Q: The target is a GspH/FimT family protein from Pseudomonas aeruginosa.

Target sequence: MSRATRDSLTSHLMAARASSIQNGVIIEVCGSGDGSTCSEEWHLGWFSRNDRSQQILARHENTSRTDIHWRGFDKRLRYLPNGTSPTGNGRFFECKDDRIEWQLVLNRQGRLRVAGKSENKKLSYLCSRR

Starting nanobody: QVQLVESGGALVQPGGSLRLSCAASGFTYPIDVIRWYRQAPGKEREWVAGMDVIIGATSYEDSVKGRFTISRDDARNTVYLQMNSLKPEDTAVYYCNVLGPRTYWGQGTQVTVSS

Structure prediction before any mutation:
């Protein structure tokens, strides 16, 4: 369940970046409950869109309702035509039982990686519900 | 209780400089991302700068890049925004934003750049 959601998000992000490069446009990726309004509700789903035209390129509904969060420079991920992302430094992570189940770590170059167990443990305080 | 208090906003002439401060208190967990936003009258709040405290990476909105610098004093638990070569379009309320287990916002500090 959790791994499938991570893989879907990874594929979506990679496709969004590829589209920005191929089409010479800025692509935004946002969390969303309705597939069209940009929010921080990644646990409900996400979508990508052309920044200028607002055309939706793809949507994903998070039907498993895994508790996914994004923590980065801005609530939106933006991929520039050269594939870099000025707001893309950050991490996606799933919280389960106040622990991180997985992380995708992104940088401003548009690259992403899966974090290891030690890094997940160190950052599990991000899942605290105080 | 977590609190963020911005200070340093002032009226300055174009070309001037200001350093904004954001004093953080009441945190029981490490801070991971620090952001500055600004809001001009009648406009939506917009992102200005960000810092990933874990790796020390920074990024800036294009219109401020090269003029603004985000920094942090760990010992004083204070975040700064150094603003140089200020322009009238930089006039706004500036907000400190800190990420941890939750998102925290300050009350804002007014910066006015006027000839």
């Amino acid at each position: 369940m959790s791994r499938a959601t991570r893989d879907s998000l990874t594929s979506h992000l990679m496709a969004a970046r590829a589209s920005s490069i191929q089409n010479g446009v800025i692509i935004e990726v946002c969390g969303s409950g309705d597939g069209s309004t940009c929010s921080e509700e990644w646990h409900l789903g996400w979508f990508s869109r052309n920044d200028r035209s607002q055309q939706i390129l793809a949507r994903h509904e998070n039907t498993s309702r895994t508790d996914i969060h994004w923590r980065g420079f801005d609530k939106r991920l933006r991929y520039l035509p050269n594939g870099t992302s000025p707001t893309g430094n950050g991490r996606f992570f799933e919280c389960k039982d106040d622990r991180i189940e997985w992380q995708l770590v992104l940088n401003r170059q548009g690259r992403l990686r899966v974090a290891g167990k030690s890094e997940n443990k160190k950052l599990s305080y991000l899942c605290s519900r105080r | 209780q977590v609190q963020l208090v911005e200070s340093g906003g002032a009226l300055v002439q174009p070309g001037g400089s200001l350093r904004l401060s954001c004093a953080a208190s009441g945190f029981t967990y490490p801070i991971d991302v620090i952001r500055w936003y600004r809001q001009a009258p009648g406009k939506e709040r917009e992102w200005v700068a960000g810092m990933d405290v874990i790796i020390g990476a920074t990024s800036y909105e294009d219109s401020v890049k090269g003029r603004f610098t985000i920094s942090r004093d760990d010992a004083r638990n204070t975040v700064y925004l150094q603003m140089n070569s200020l322009k009238p379009e930089d006039t706004a309320v500036y907000y400190c934003n800190v990420l941890g287990p939750r998102t925290y916002w300050g009350q804002g500090t007014q910066v006015t750049v006027s000839s």

A: All structures and binding effects here are computed predictions, not measurements.

Q: The first variant is P30F/G50L. Binder P30 rests against target Y125, and G50 grazes target F73. What happens?

A: Predicted affinity falls sharply, and no reliable binding mode emerges. Added bulk may crowd the interface, but either substitution could be responsible.

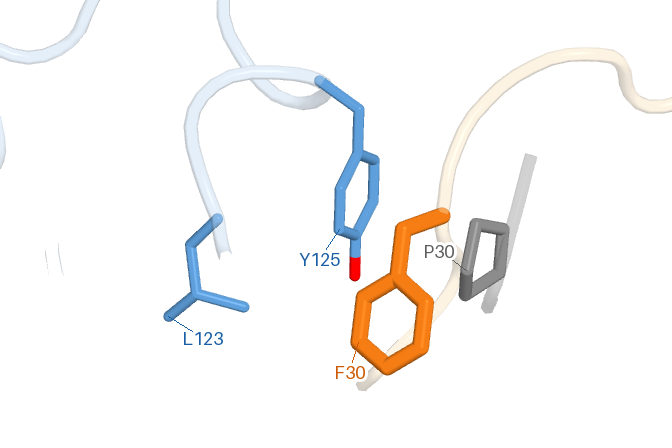
P30F overlaid on the baseline pose near target L123 and Y125, with the old side chain gray, the new one orange and target residues blue. Each close-up shows one of several predicted models, with close polar atoms joined by dashes; the text counts only contacts that most of the models share.

Q: What about P30V/M51V? Proline contacts target Y125, while methionine only brushes target F73.

A: This is a poorer predicted binder. V30 still meets target Y125, but binder D52 loses its hydrogen bond to target N89, which may explain the decline.

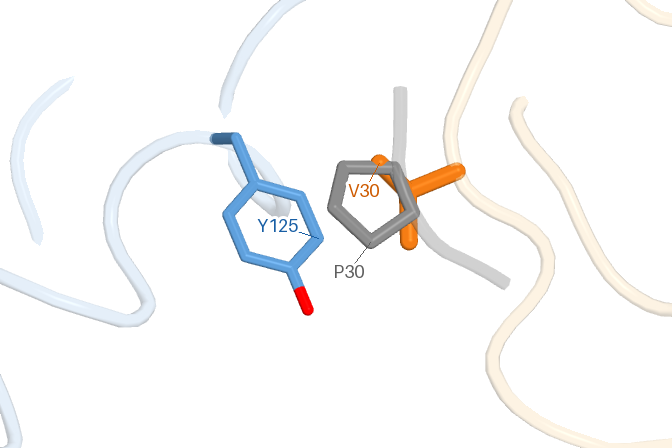
P30V beside target Y125.

Q: P30W/V33E replaces the same proline and a valine lying loosely against target R71, G72 and F73. How does it fare?

A: It is a large predicted loss. The complex cannot be modelled confidently, so there are no contacts to explain why.

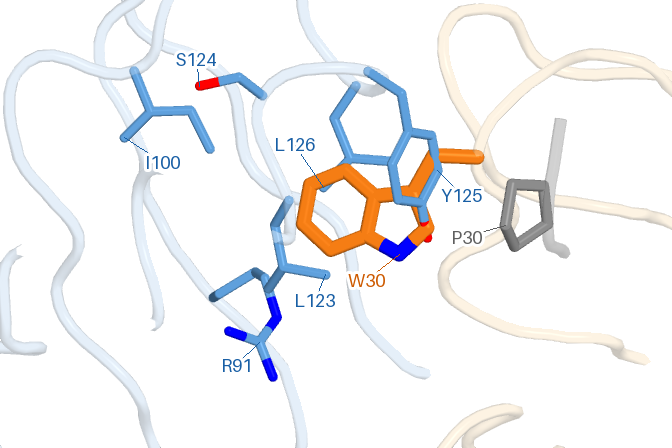
P30W overlaid on the baseline pose near target L123, Y125 and L126.

Q: R35F replaces a CDR1 arginine that hydrogen-bonds to the target's G72 backbone and leans on its F73. What follows?

A: This is expected to hurt badly, and no dependable pose remains. Phenylalanine offers a packing surface but no hydrogen-bond donors, suggesting that arginine's polar end matters.

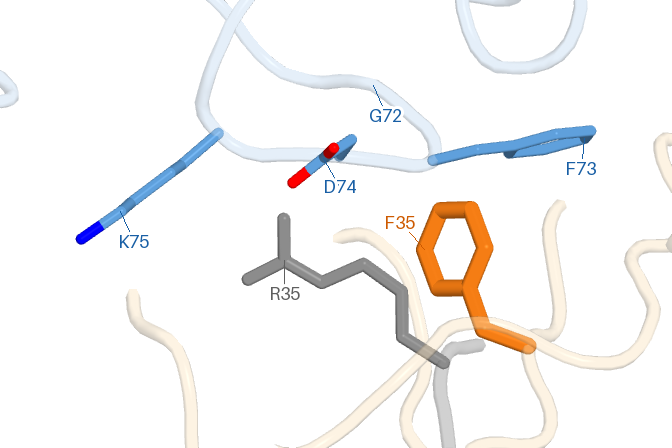
R35F with target G72, F73, D74 and K75.

Q: And V33S alone, at the valine skimming target R71 through F73?

A: Predicted affinity rises, making this the baseline. Serine only grazes target F73, so the contacts offer no clear explanation.

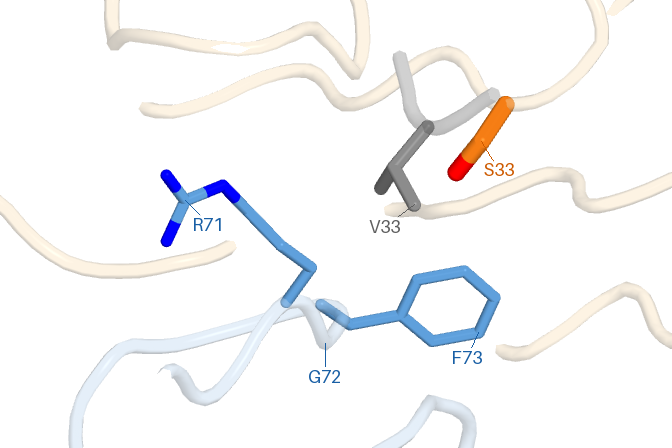
V33S near target R71, G72 and F73.

Q: Next is M51I/L99D. M51 brushes target F73, and L99 in CDR3 lies against target R71.

A: The pair is a much poorer predicted binder, with no trustworthy pose. Aspartate might seem a natural partner for arginine, but losing leucine's packing may cost more. M51I could also contribute.

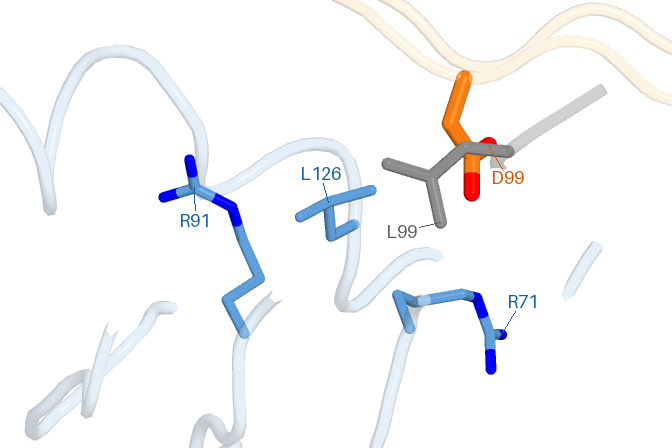
L99D with target R71, R91 and L126.

Q: What does D52N/A57S do in CDR2? D52 sits against target F73, and A57 lightly touches target F73 and N89.

A: It brings a large predicted gain and becomes the baseline. N52 contacts target G72 and F73 and hydrogen-bonds to the target's N89 backbone, while S57 settles against that same F73. Binder D32 and I54 now meet target R71, and binder R35 trades its bond to target G72 for a salt bridge with target E40. Asparagine can donate a hydrogen bond where aspartate cannot, a plausible advantage, though neither substitution is isolated.

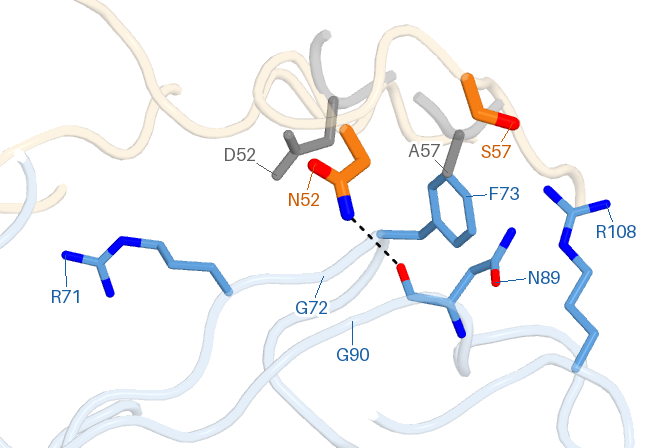
D52N/A57S near target G72, F73 and N89, with the old binder overlaid on the new pose.

Q: Then comes S57L/S59Q. Both serines contact target F73, and S59 hydrogen-bonds to the target's P86 backbone.

A: Predicted affinity falls steeply. Q59 still meets target F73 but lacks the backbone bond, and L57 makes only glancing contact. Binder N52 loses its bond to target N89, and binder P30 and D32 lose theirs to target R129. Larger side chains may unseat the loop.

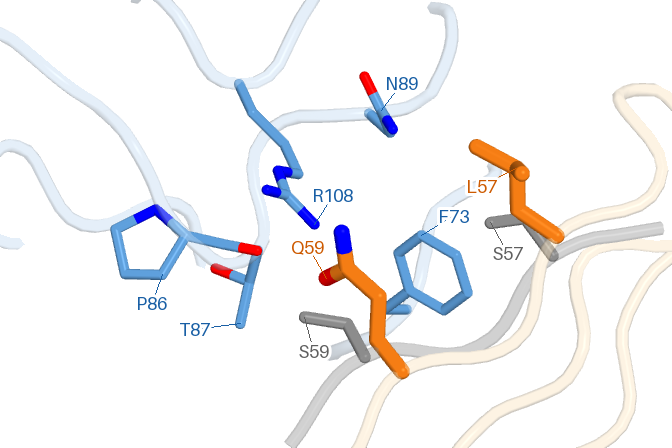
S57L/S59Q with target F73, P86 and N89.

Q: How about I55E/T103S? I55 rests on target N89, and T103 just reaches target E40.

A: It is expected to hurt, even though E55 forms a salt bridge with target R91 and binder R35 gains backbone bonds. S103 stays marginal. The new charge pair may not repay the lost packing and the cost of stripping water from glutamate.

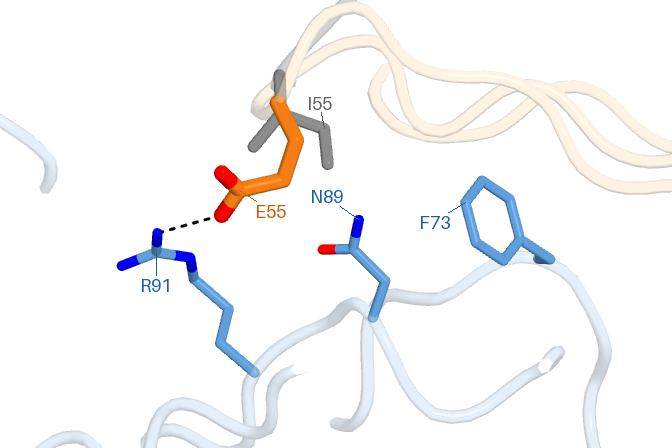
I55E near target F73, N89 and R91.

Q: In the baseline, S33 and N52 hydrogen-bond to the target backbone at G72 and N89, respectively. What does S33Q/N52H give?

A: A large predicted loss, without a convincing pose. Both replacements are bigger and may not fit so close to the target backbone.

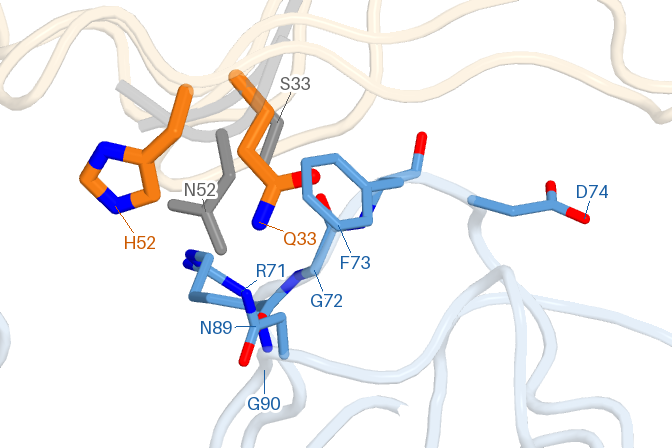
S33Q/N52H overlaid on the baseline pose near target G72, F73 and N89.

Q: And I54L/S57P? I54 nestles against target R71 and L126, and S57 against target F73.

A: This is a far poorer predicted binder. L54 keeps both partners, but P57 makes no lasting contact. Although binder I55 gains packing, S33 and N52 lose their bonds to the target backbone. Proline's rigid ring may reshape CDR2.

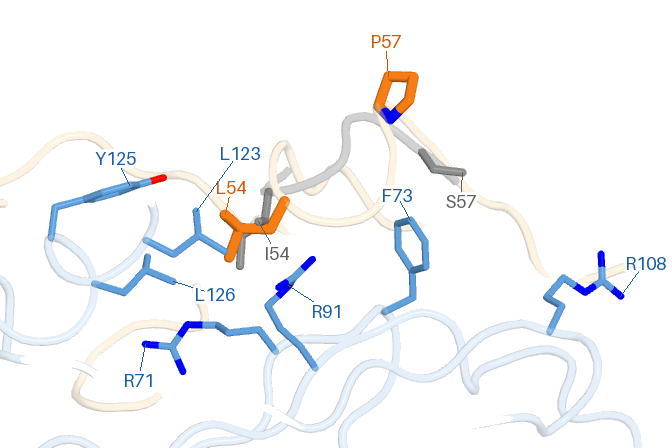
I54L/S57P with target R71, F73 and L126.

Q: S33V/T103S restores the original valine. S33 bonds to the target's G72 backbone, and T103 grazes target E40. What is the result?

A: Predicted affinity rises, and the baseline takes both substitutions. V33 packs against target R71, and S103 hydrogen-bonds to target E40. Binder R35 gains bonds to the target backbone at G72 and F73. Since serine was favored earlier, the preference at position 33 may depend on its neighbors, or T103S may supply the gain.

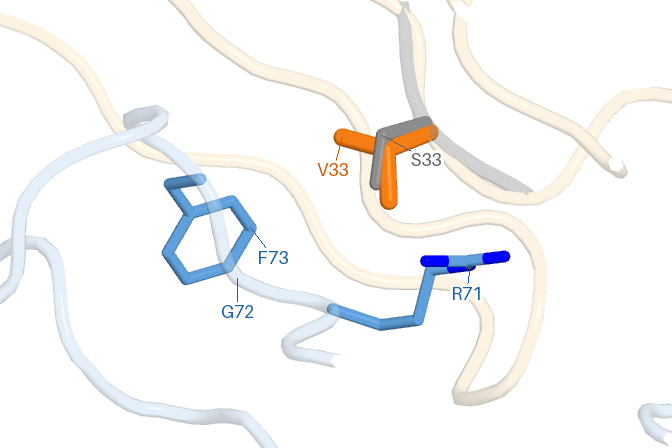
S33V beside target R71, G72 and F73.

Q: What of S57R/G100P? S57 contacts target F73, and the G100 backbone hydrogen-bonds to target R71.

A: Predicted affinity is about level, so the baseline stays. R57 retains the contact, P100 meets target R129 and R130, and binder R102 bonds to target E40 and H43. Lost hydrogen bonds at binder positions 58, 100 and 103 may offset these gains.

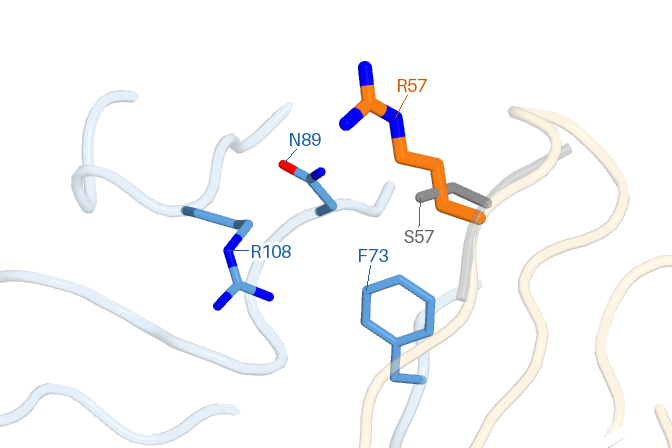
S57R with target F73, N89 and R108.

Q: And P30Y alone, where proline now only skims target R129?

A: Predicted binding is essentially unchanged, and proline stays. Tyrosine lies against target R129 without evident benefit. A ring is tolerated here, hinting that the partner substitutions drove the earlier losses with aromatic residues, although the baseline differed.

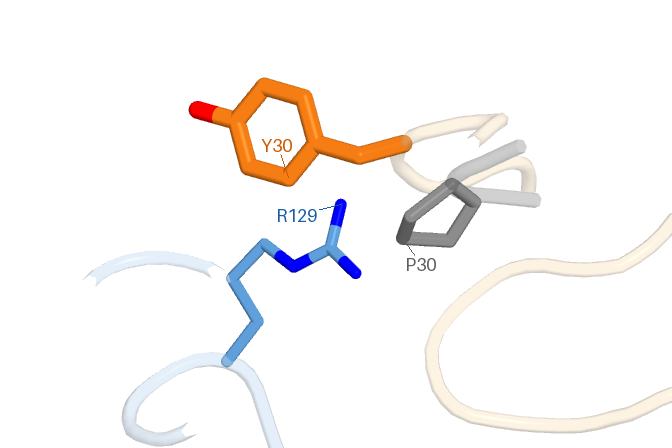
P30Y beside target R129.

Q: V33G/G50D changes the valine against target R71 and the glycine grazing target F73. How does that go?

A: It is expected to hurt greatly, leaving no credible pose. Glycine gives up packing, while aspartate may force a charge into a tight space.

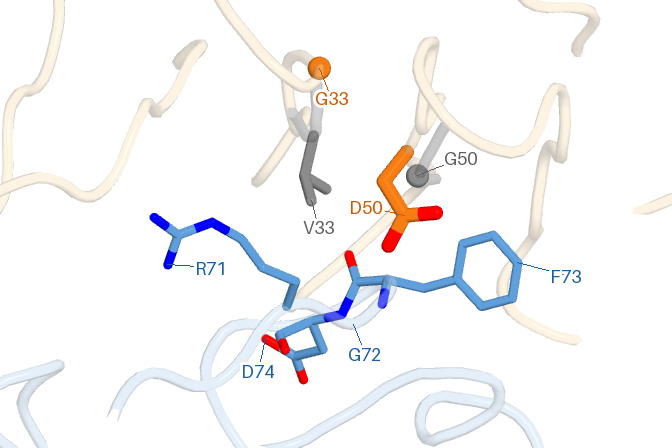
V33G/G50D overlaid on the baseline pose near target R71 through D74.

Q: What about P30W/R35H? P30 skims target R129. R35 pairs with target E40, bonds to the target backbone and lies along target F73 through K75.

A: Predicted affinity falls heavily, and the binder's placement is uncertain. Histidine is shorter than arginine and mostly neutral, so it probably cannot sustain that network.

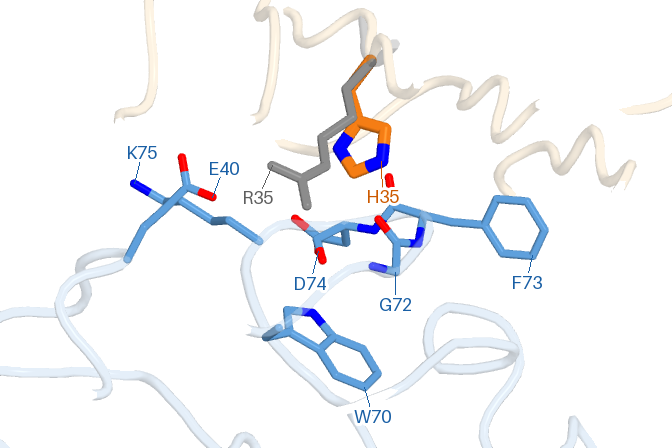
R35H overlaid on the baseline pose near target E40, G72, F73 and D74.

Q: Next is I34P/N52D. I34 has no persistent target contact, while N52 touches target F73 and bonds to the target's N89 backbone.

A: That is a large predicted loss. P34 also lacks steady contact, D52 switches to a salt bridge with target R71, and binder G100 loses its bond to that arginine. Removing the amide donor may matter, as may distortion from proline.

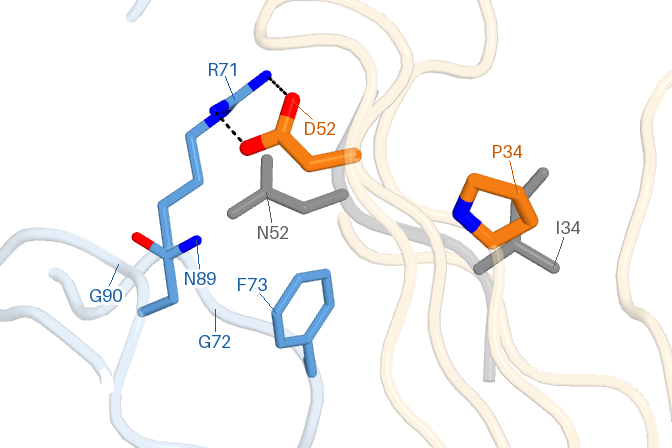
I34P/N52D with target R71, F73 and N89.

Q: And V33S/R35P, replacing the valine on target R71 and the arginine linking target E40 with target G72 through K75?

A: It is a much poorer predicted binder with no reliable pose. Proline is the likelier cause, since it removes arginine's network and constrains the backbone.

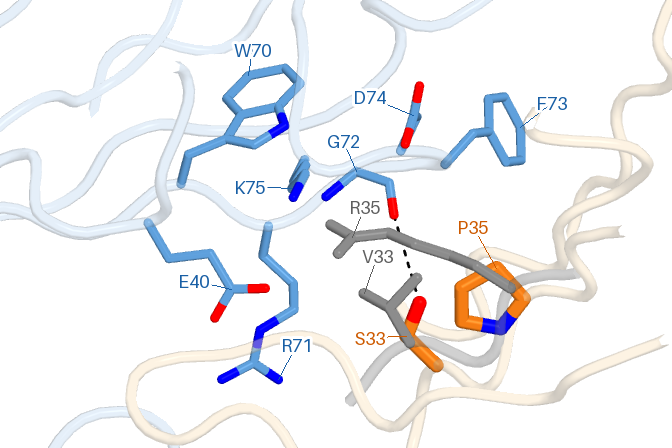
V33S/R35P near target E40 and R71 through K75.

Q: Which design comes out best?

A: The one carrying D52N/A57S/T103S, with position 33 back at valine. It is a far better predicted binder than the start, with a confidently modelled interface.

Final sequence: QVQLVESGGALVQPGGSLRLSCAASGFTYPIDVIRWYRQAPGKEREWVAGMNVIIGSTSYEDSVKGRFTISRDDARNTVYLQMNSLKPEDTAVYYCNVLGPRSYWGQGTQVTVSS

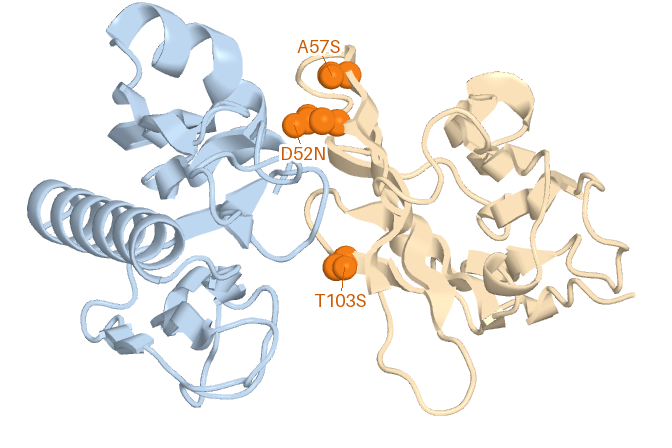
The final complex, with the target pale blue, the binder pale orange and side chains that differ from the start as orange spheres.

Q: What does this target want from a binder?

A: The predictions favor packing around target R71 and F73, supported by hydrogen bonds to the nearby backbone. Binder position 35 suits arginine, which reaches both that backbone and target E40. Position 52 suits a neutral amide that bonds to the target's N89 backbone. Serines fit at 57 and 59 beside target F73, though 57 also appears to tolerate arginine, and at 103 beside target E40.

Aliphatic binder residues V33, I54 and L99 surround target R71, and I55 covers target N89. Binder D32 pairs with target R71 and R129, while framework aromatics Y37 and W47 hold the loop around target D74, although no variant tests these three.

The predictions disfavor replacing binder R35, enlarging G50 or S59, placing proline at 34 or 57, and adding acidic residues at 33, 52, 55 or 99 merely because target arginines are close. Most of these cautions come from paired substitutions, so blame on any one position remains an inference.